The target is the archaeal large ribosomal subunit protein eL31.

Target sequence: MEKTTAKKEKKETKVKYTIPLRAAFGAKRNKRANKAVNIVNEFLLRHTKATEIKLDASLNETLWKRGIQKPPRRVTVEVVRDGDKVTASLA

Starting minibinder sequence: QEYRNLSEEEYRKIVREVVEIIKREPEKYGKYYEDLKKAFENGEEDSEKFDQFEDEIVNLLYKYARKYGFKEVLIDVLLYDVIMELMRELFGQ

In silico complex, binder last:
Amino acid sequence: MEKTTAKKEKKETKVKYTIPLRAAFGAKRNKRANKAVNIVNEFLLRHTKATEIKLDASLNETLWKRGIQKPPRRVTVEVVRDGDKVTASLA
Amino acid sequence: QEYRNLSEEEYRKIVREVVEIIKREPEKYGKYYEDLKKAFENGEEDSEKFDQFEDEIVNLLYKYARKYGFKEVLIDVLLYDVIMELMRELFGQ
């Protein structure tokens, strides 16, 4: 059997973004985490041109944990593309 | 109240206009350039002056938000691109 499926690591494009979350500071306390998630989603849609954005569980938990009380001023994410889909995780 | 998205053309226009305002007023914004250069060369650095600069840019962007009626989450998306474009034009390649 021919090895035409050579053991190439899948091409992984990793890009880091440091996304400001300043608009979430202005939101009411009970809405801050959702606003932060919306900012991250909108940022990634615009900057990656992907049609589907998935936030990794660790990133989601960080945004919700800190966003309920005091959102982080910025979040640095690592973005990996898989076709039309982008997955973002804490960098 | 319903707020809208921006077209690609509108988005790029706003970024360009804000960058030009900042560049044309060095007496007001020039005091931030050293911190901006440090952020460009060494990665993001948390500093009071850099935060103040971001606040100034956000104030300009809220004027655009009132004029264009775009959704508030775009403030931070635009802020990112204004800063990146400014860094590129002042210090970058």

All structures and binding outcomes here come from computed models of the complex, and none has been measured.

Which is predicted to bind the target more tightly, the starting binder or a variant with L6→T and E8→F? The starting binder, by a wide margin, so it remains the running best. Its loop residue L6 hydrogen-bonds through the backbone to target R46, and E8 in helix 1 forms a salt bridge with the same arginine. Phenylalanine cannot supply that charge pairing, but the variant has no reliable modelled placement, and neither edit can be blamed alone.

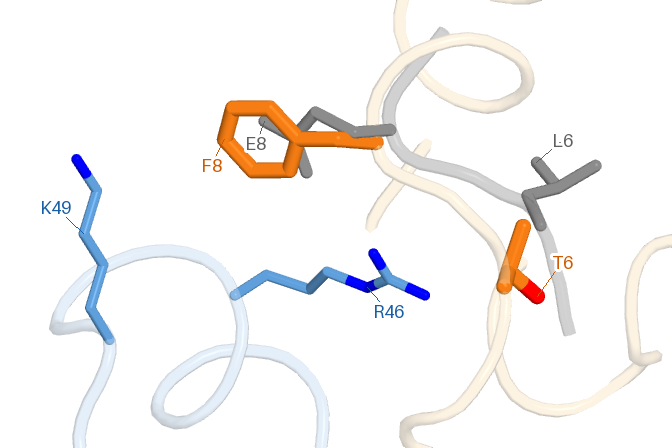
Binder edits L6→T and E8→F near target R46 and K49, with old side chains in gray, new ones in orange and target residues in blue. In every panel, a dashed line is a polar contact in that particular model; some don't hold up in repeat predictions, and the text doesn't count them.

Does F50→Y, in helix 3, weaken or strengthen the binder's predicted association with the target? It strengthens it, and the edit is carried forward. Phenylalanine only grazes target R74, whereas tyrosine lies against it, perhaps because a ring with a polar edge better suits an arginine neighbor. Packing around target R22 also shifts from binder E54 and L79 to V58.

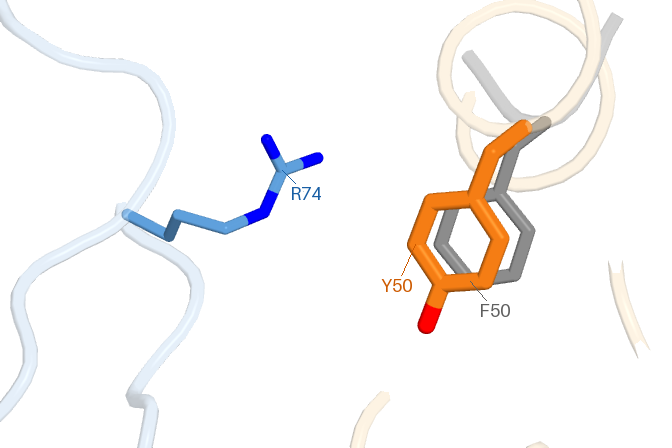
Binder edit F50→Y beside target R74.

Does E8→Q leave the predicted affinity intact? No, it drops, and the binder keeps E8. Glutamine is about as long as glutamate and still hydrogen-bonds to target R46, but it is neutral, so the salt bridge disappears. A new hydrogen bond from binder N5 to that arginine does not compensate, which suggests that the charge itself matters.

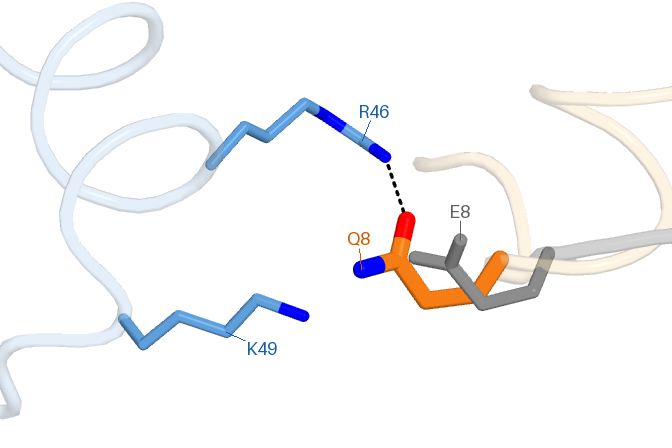
Binder edit E8→Q with target R46 and K49.

What, is the predicted binding consequence of E8→Y with Y11→E, both in helix 1? Decline, and a steep one, so the pair is discarded. In the running best, E8 pairs with the charge of target R46 while Y11 rests against that residue. Swapping them preserves the binder's composition but yields no dependable model of the complex, so the placement of the acid, the ring or both seems important.

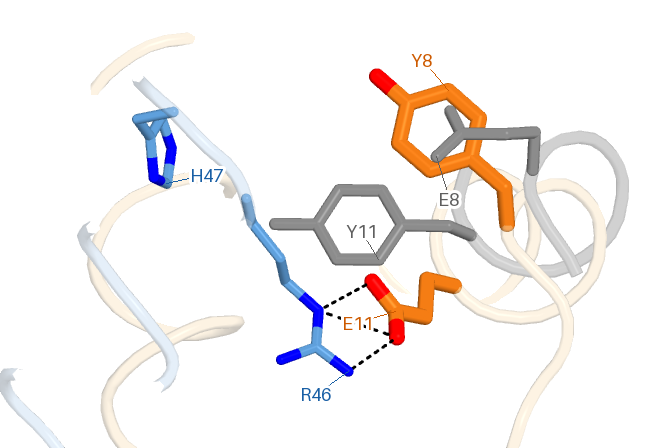
Binder edits E8→Y and Y11→E near target R46 and H47.

Between the running best and a variant with E45→Y and D51→N, which is expected to bind more tightly? The variant, which becomes the running best. At loop position 45, tyrosine retains the packing on target T18 and the backbone hydrogen bond to R74, while adding packing against target M1 and R74. In helix 3, asparagine replaces aspartate's salt bridges to target R73 and R74 with hydrogen bonds. The ring's broader surface may help, but the two contributions cannot be separated.

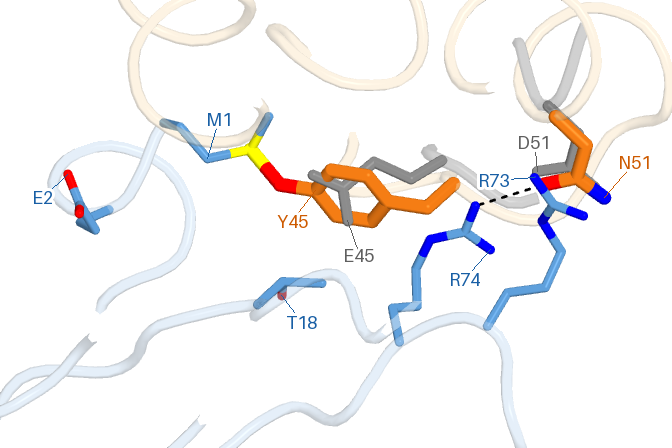
Binder edits E45→Y and D51→N among target M1, T18, R73 and R74.

Does D76→E, in helix 4, weaken or strengthen the modelled association? It weakens it and is not kept. Aspartate nestles against target P20, L21, R22, A23 and I39, hydrogen-bonding to the backbone of R22 and A23. Glutamate gains a salt bridge to R22 but loses the bond to its backbone and the contact with L21. The extra carbon probably makes the side chain too long for this close fit.

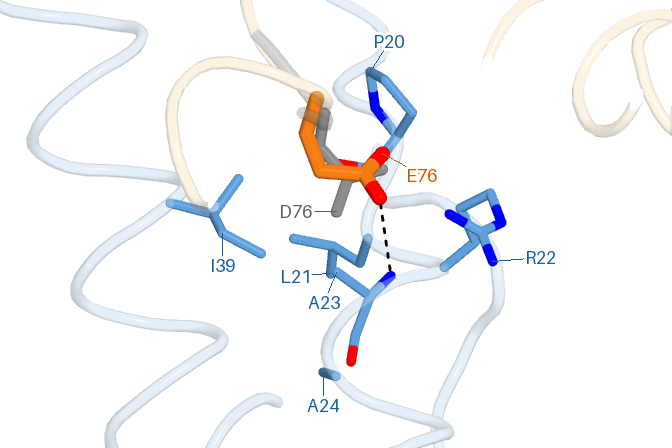
Binder edit D76→E with target P20 through A24 and I39.

Is predicted affinity preserved with V58→Y in helix 3 and D81→V in helix 4? No, it falls sharply, and the running best stands. Binder V58 ordinarily sits against target R22, and D81 hydrogen-bonds to target H47. Tyrosine might crowd the first site, and valine's side chain cannot hydrogen-bond at the second, but the variant's placement is too uncertain to confirm either explanation.

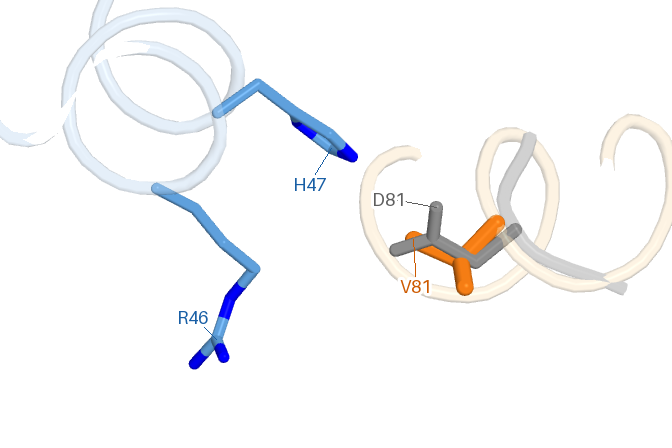
Binder edit D81→V near target R46 and H47, with the variant laid onto the earlier design's pose.

Which word describes the predicted effect on binding of Y62→F, in helix 3? Negligible, so Y62 stays. The tyrosine only brushes target A23, and phenylalanine makes no lasting target contact. The hydroxyl that distinguishes them appears to contribute little here.

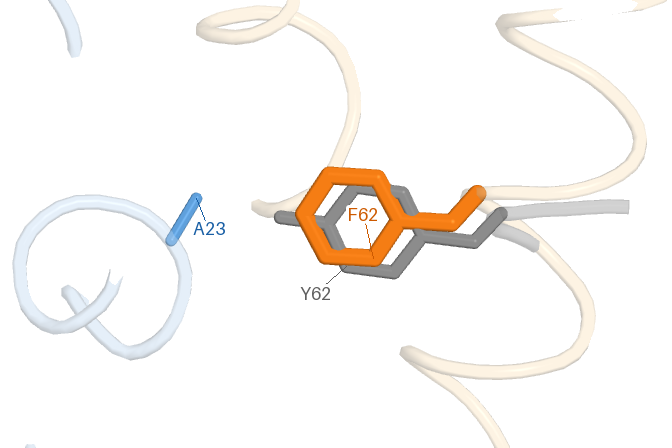
Binder edit Y62→F near target A23.

Which holds the target more tightly in the predictions, the L6→S variant or the running best? The running best, by far, and it is retained. Binder L6 now makes only glancing contact with target R46, yet the serine variant cannot be placed with confidence. So faint a contact does not explain the loss, though leucine might help organize the binder's own loop.

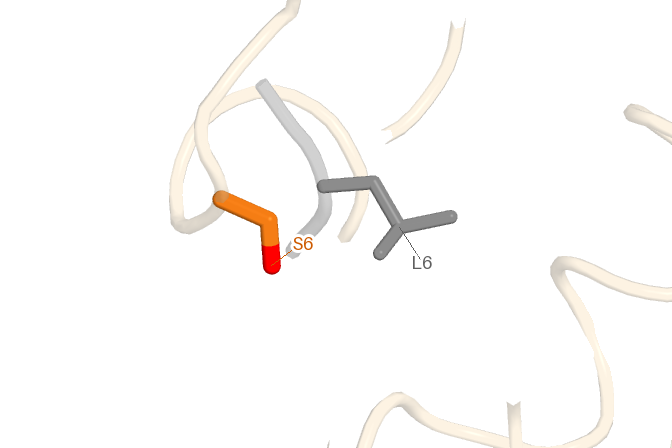
Binder edit L6→S, with no target residue close enough to be drawn.

Does M84→I, in helix 4, loosen or tighten the predicted association? It loosens it, so methionine stays. Both side chains touch target M1, and the variant even gains hydrogen bonds from binder N5 and the L6 backbone to target R46. The contacts do not account for the decline, although isoleucine, branched near the backbone, may be less adaptable than methionine.

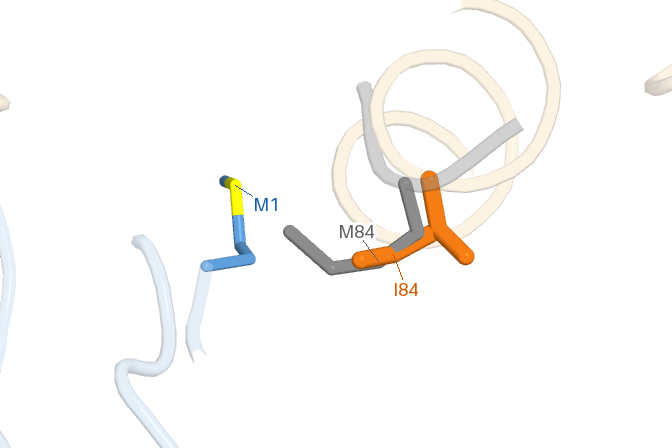
Binder edit M84→I beside target M1.

Does I75→F, also in helix 4, leave the computed affinity intact? No, it decreases, and the edit is dropped. Neither residue contacts the target consistently, but binder N51 loses its backbone hydrogen bond to target R73, and binder D76 loses its packing on target A23. The larger ring may disturb the interface indirectly by shifting the binder's helices.

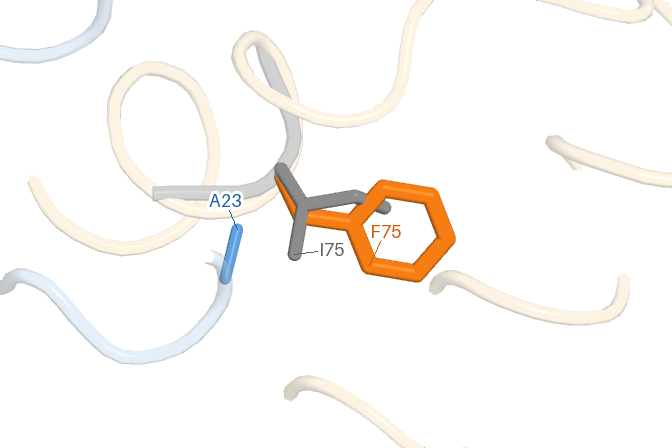
Binder edit I75→F near target A23.

What does D76→S bring to predicted binding? Improvement, and serine joins the running best. It keeps the hydrogen bonds to the target backbone at R22 and A23, adds one at P20 and still touches I39. Aspartate's other packing contacts disappear, as does the one between binder L74 and target E42. A small hydroxyl that can both donate and accept hydrogen bonds plausibly matches this backbone better than a carboxylate, which only accepts them.

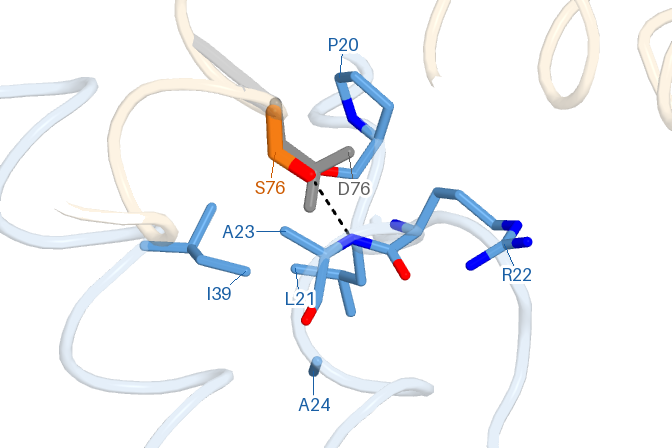
Binder edit D76→S with target P20 through A24 and I39.

If Y50→D is set against the running best, which is the tighter predicted binder? The running best, by a large margin, so Y50 remains. Although aspartate might seem a natural partner for target R74, it makes no stable target contact. Binder Y45 also stops packing on that arginine, and N51 loses its backbone hydrogen bond to target R73. Tyrosine's reach and flat surface appear more useful here than a negative charge.

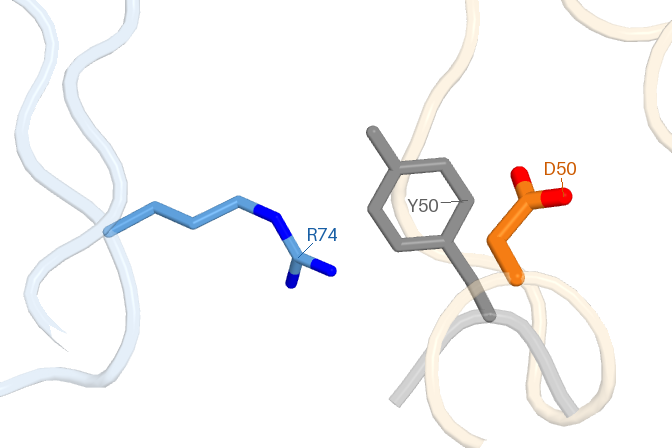
Binder edit Y50→D beside target R74.

Does Y11→M weaken or strengthen the modelled association? It weakens it, and tyrosine is retained. Methionine still lies against target R46, and a few contacts appear, including hydrogen bonds to that arginine from binder N5 and L6. However, binder K71 loses its salt bridge to target E42, and S76 loses its bonds to the target backbone at R22 and A23. The ring in helix 1 may help seat the binder as a whole.

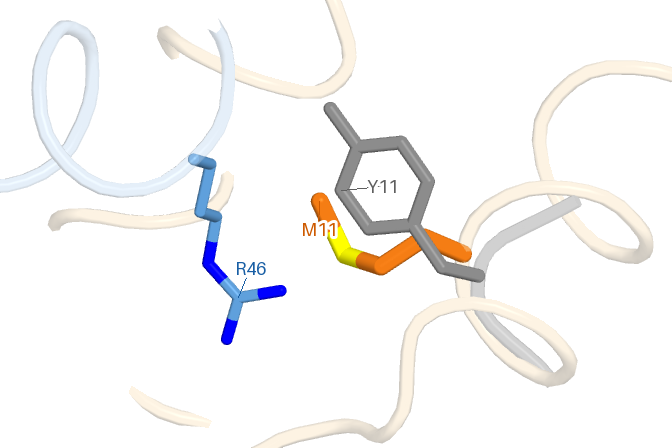
Binder edit Y11→M beside target R46.

Is the expected affinity unchanged by G43→R in a loop together with Y80→W in helix 4? No, it drops, and neither edit is kept. Arginine just reaches target K16, where glycine had no regular contact. Tryptophan keeps tyrosine's contacts with target F43 and H47 but trades P20 for Y17. Despite added packing elsewhere, binder S76 loses its bond to the target R22 backbone, and binder R12 approaches the like-charged target R46. Either edit could be responsible.

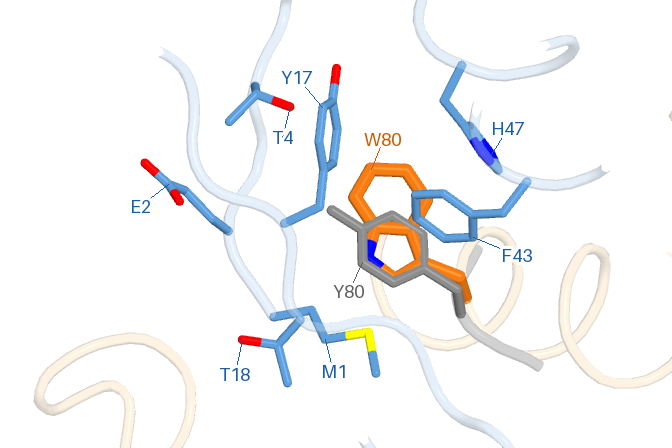
Binder edit Y80→W among target residues including Y17, T18, F43 and H47.

What verdict sums up the predicted change in binding from G43→A? None, or nearly so, and glycine stays. Neither residue engages the target steadily from this loop. Binder L74 regains contact with target E42 without evident benefit, and the added methyl group seems simply to be tolerated.

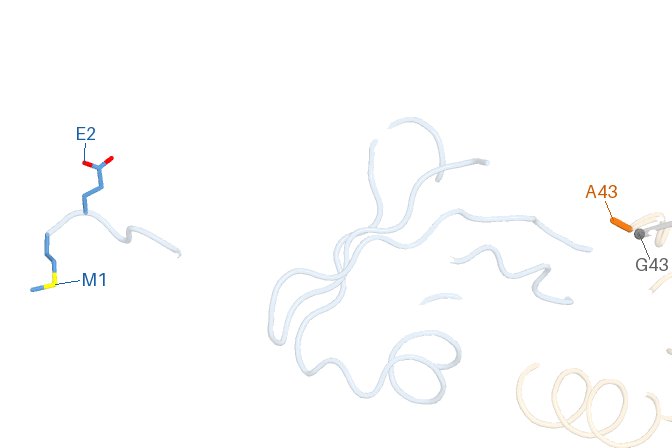
Binder edit G43→A near target M1 and E2.

Which is predicted to bind more tightly, the running best or a variant with E41→Q in helix 2? Neither, as they look about equal, and the running best is unchanged. Both side chains lack a persistent target partner, which probably explains why removing the charge matters little. Binder L74 again picks up contact with target E42.

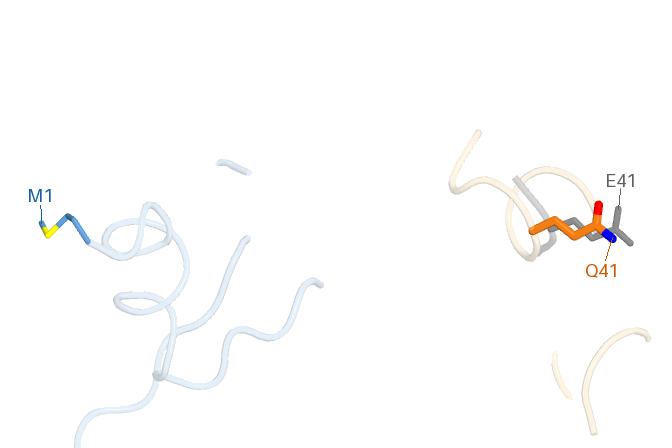
Binder edit E41→Q near target M1.

Does S76→N weaken or strengthen the predicted association? It weakens it greatly, so serine stays. Asparagine still touches target I39 and bonds to the R22 backbone, but the bonds to P20 and A23 are gone. Binder N51 also loses a hydrogen bond to target R73. Taken with aspartate and glutamate, this suggests that polarity is not enough at position 76, and that the group must also be compact.

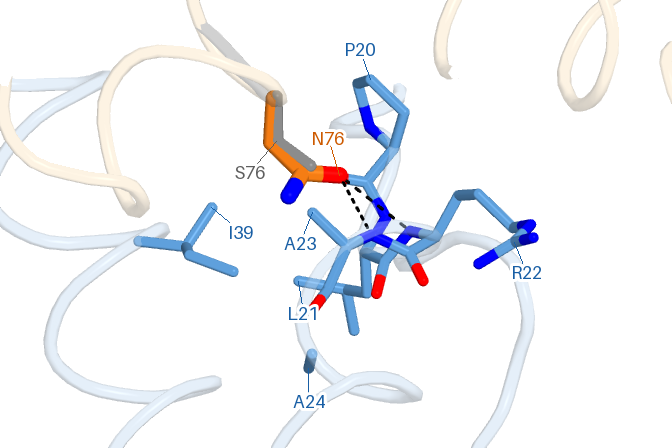
Binder edit S76→N with target P20 through A24 and I39.

Do Y50→N and E54→H, both in helix 3, leave the predicted affinity intact? No, it falls steeply, and both are set aside. In the running best, Y50 leans on target R74, and E54 forms salt bridges with target R73 and R74. The edits remove both the tyrosine ring and the negative charge, a plausible cause, but no trustworthy complex emerges and their shares of the loss are unknown.

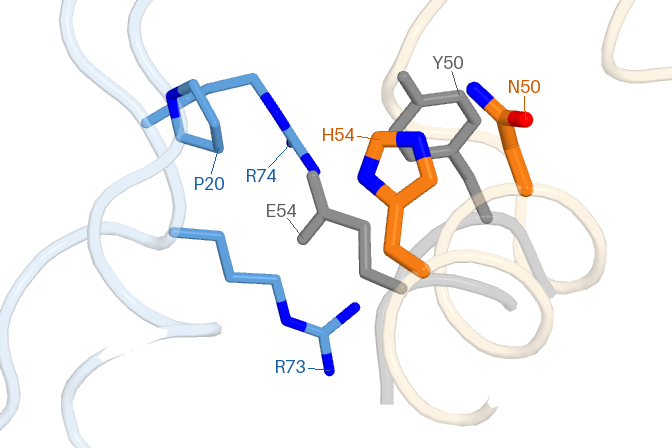
Binder edits Y50→N and E54→H near target P20, R73 and R74.

The best design overall carries F50→Y, E45→Y, D51→N and D76→S. Its interface is modelled with confidence, and it is predicted to bind far better than the starting binder.

Final sequence: QEYRNLSEEEYRKIVREVVEIIKREPEKYGKYYEDLKKAFENGEYDSEKYNQFEDEIVNLLYKYARKYGFKEVLISVLLYDVIMELMRELFGQ

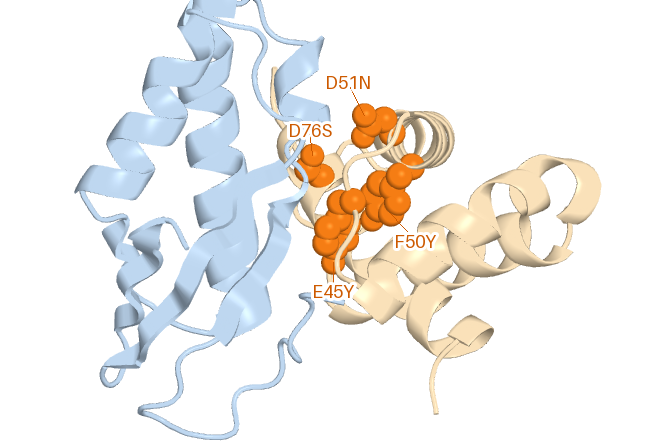
The whole final complex, with the target in pale blue, the binder in pale orange and the side chains changed from the start as orange spheres.

Against this target, the predictions favor a binder that meets arginines with both aromatic packing and well-placed polar groups. Target R73 and R74 are served by binder tyrosines at 45 and 50, hydrogen bonds from N51 and an acid at 54. Target R46 favors an acid at binder position 8 beside a tyrosine at 11, while target R22 is met by binder D55 and V58. Against the target backbone from P20 to A23, position 76 does best with the small hydroxyl of serine.

The rest of the modelled interface lies mostly along helix 4, though its residues are not tested singly. Binder V73, V77, L79 and Y80 lay nonpolar surface over a target patch that includes P20, I39 and F43. Around them, binder K71, E72 and D81 pair with target E42, K35 and H47, respectively.

The predictions disfavor larger side chains at binder position 76, a short acid at 50, a neutral residue at 8 and loss of the ring at 11. They also favor keeping L6, I75 and M84, where edits cost more predicted affinity than their sparse target contacts would suggest.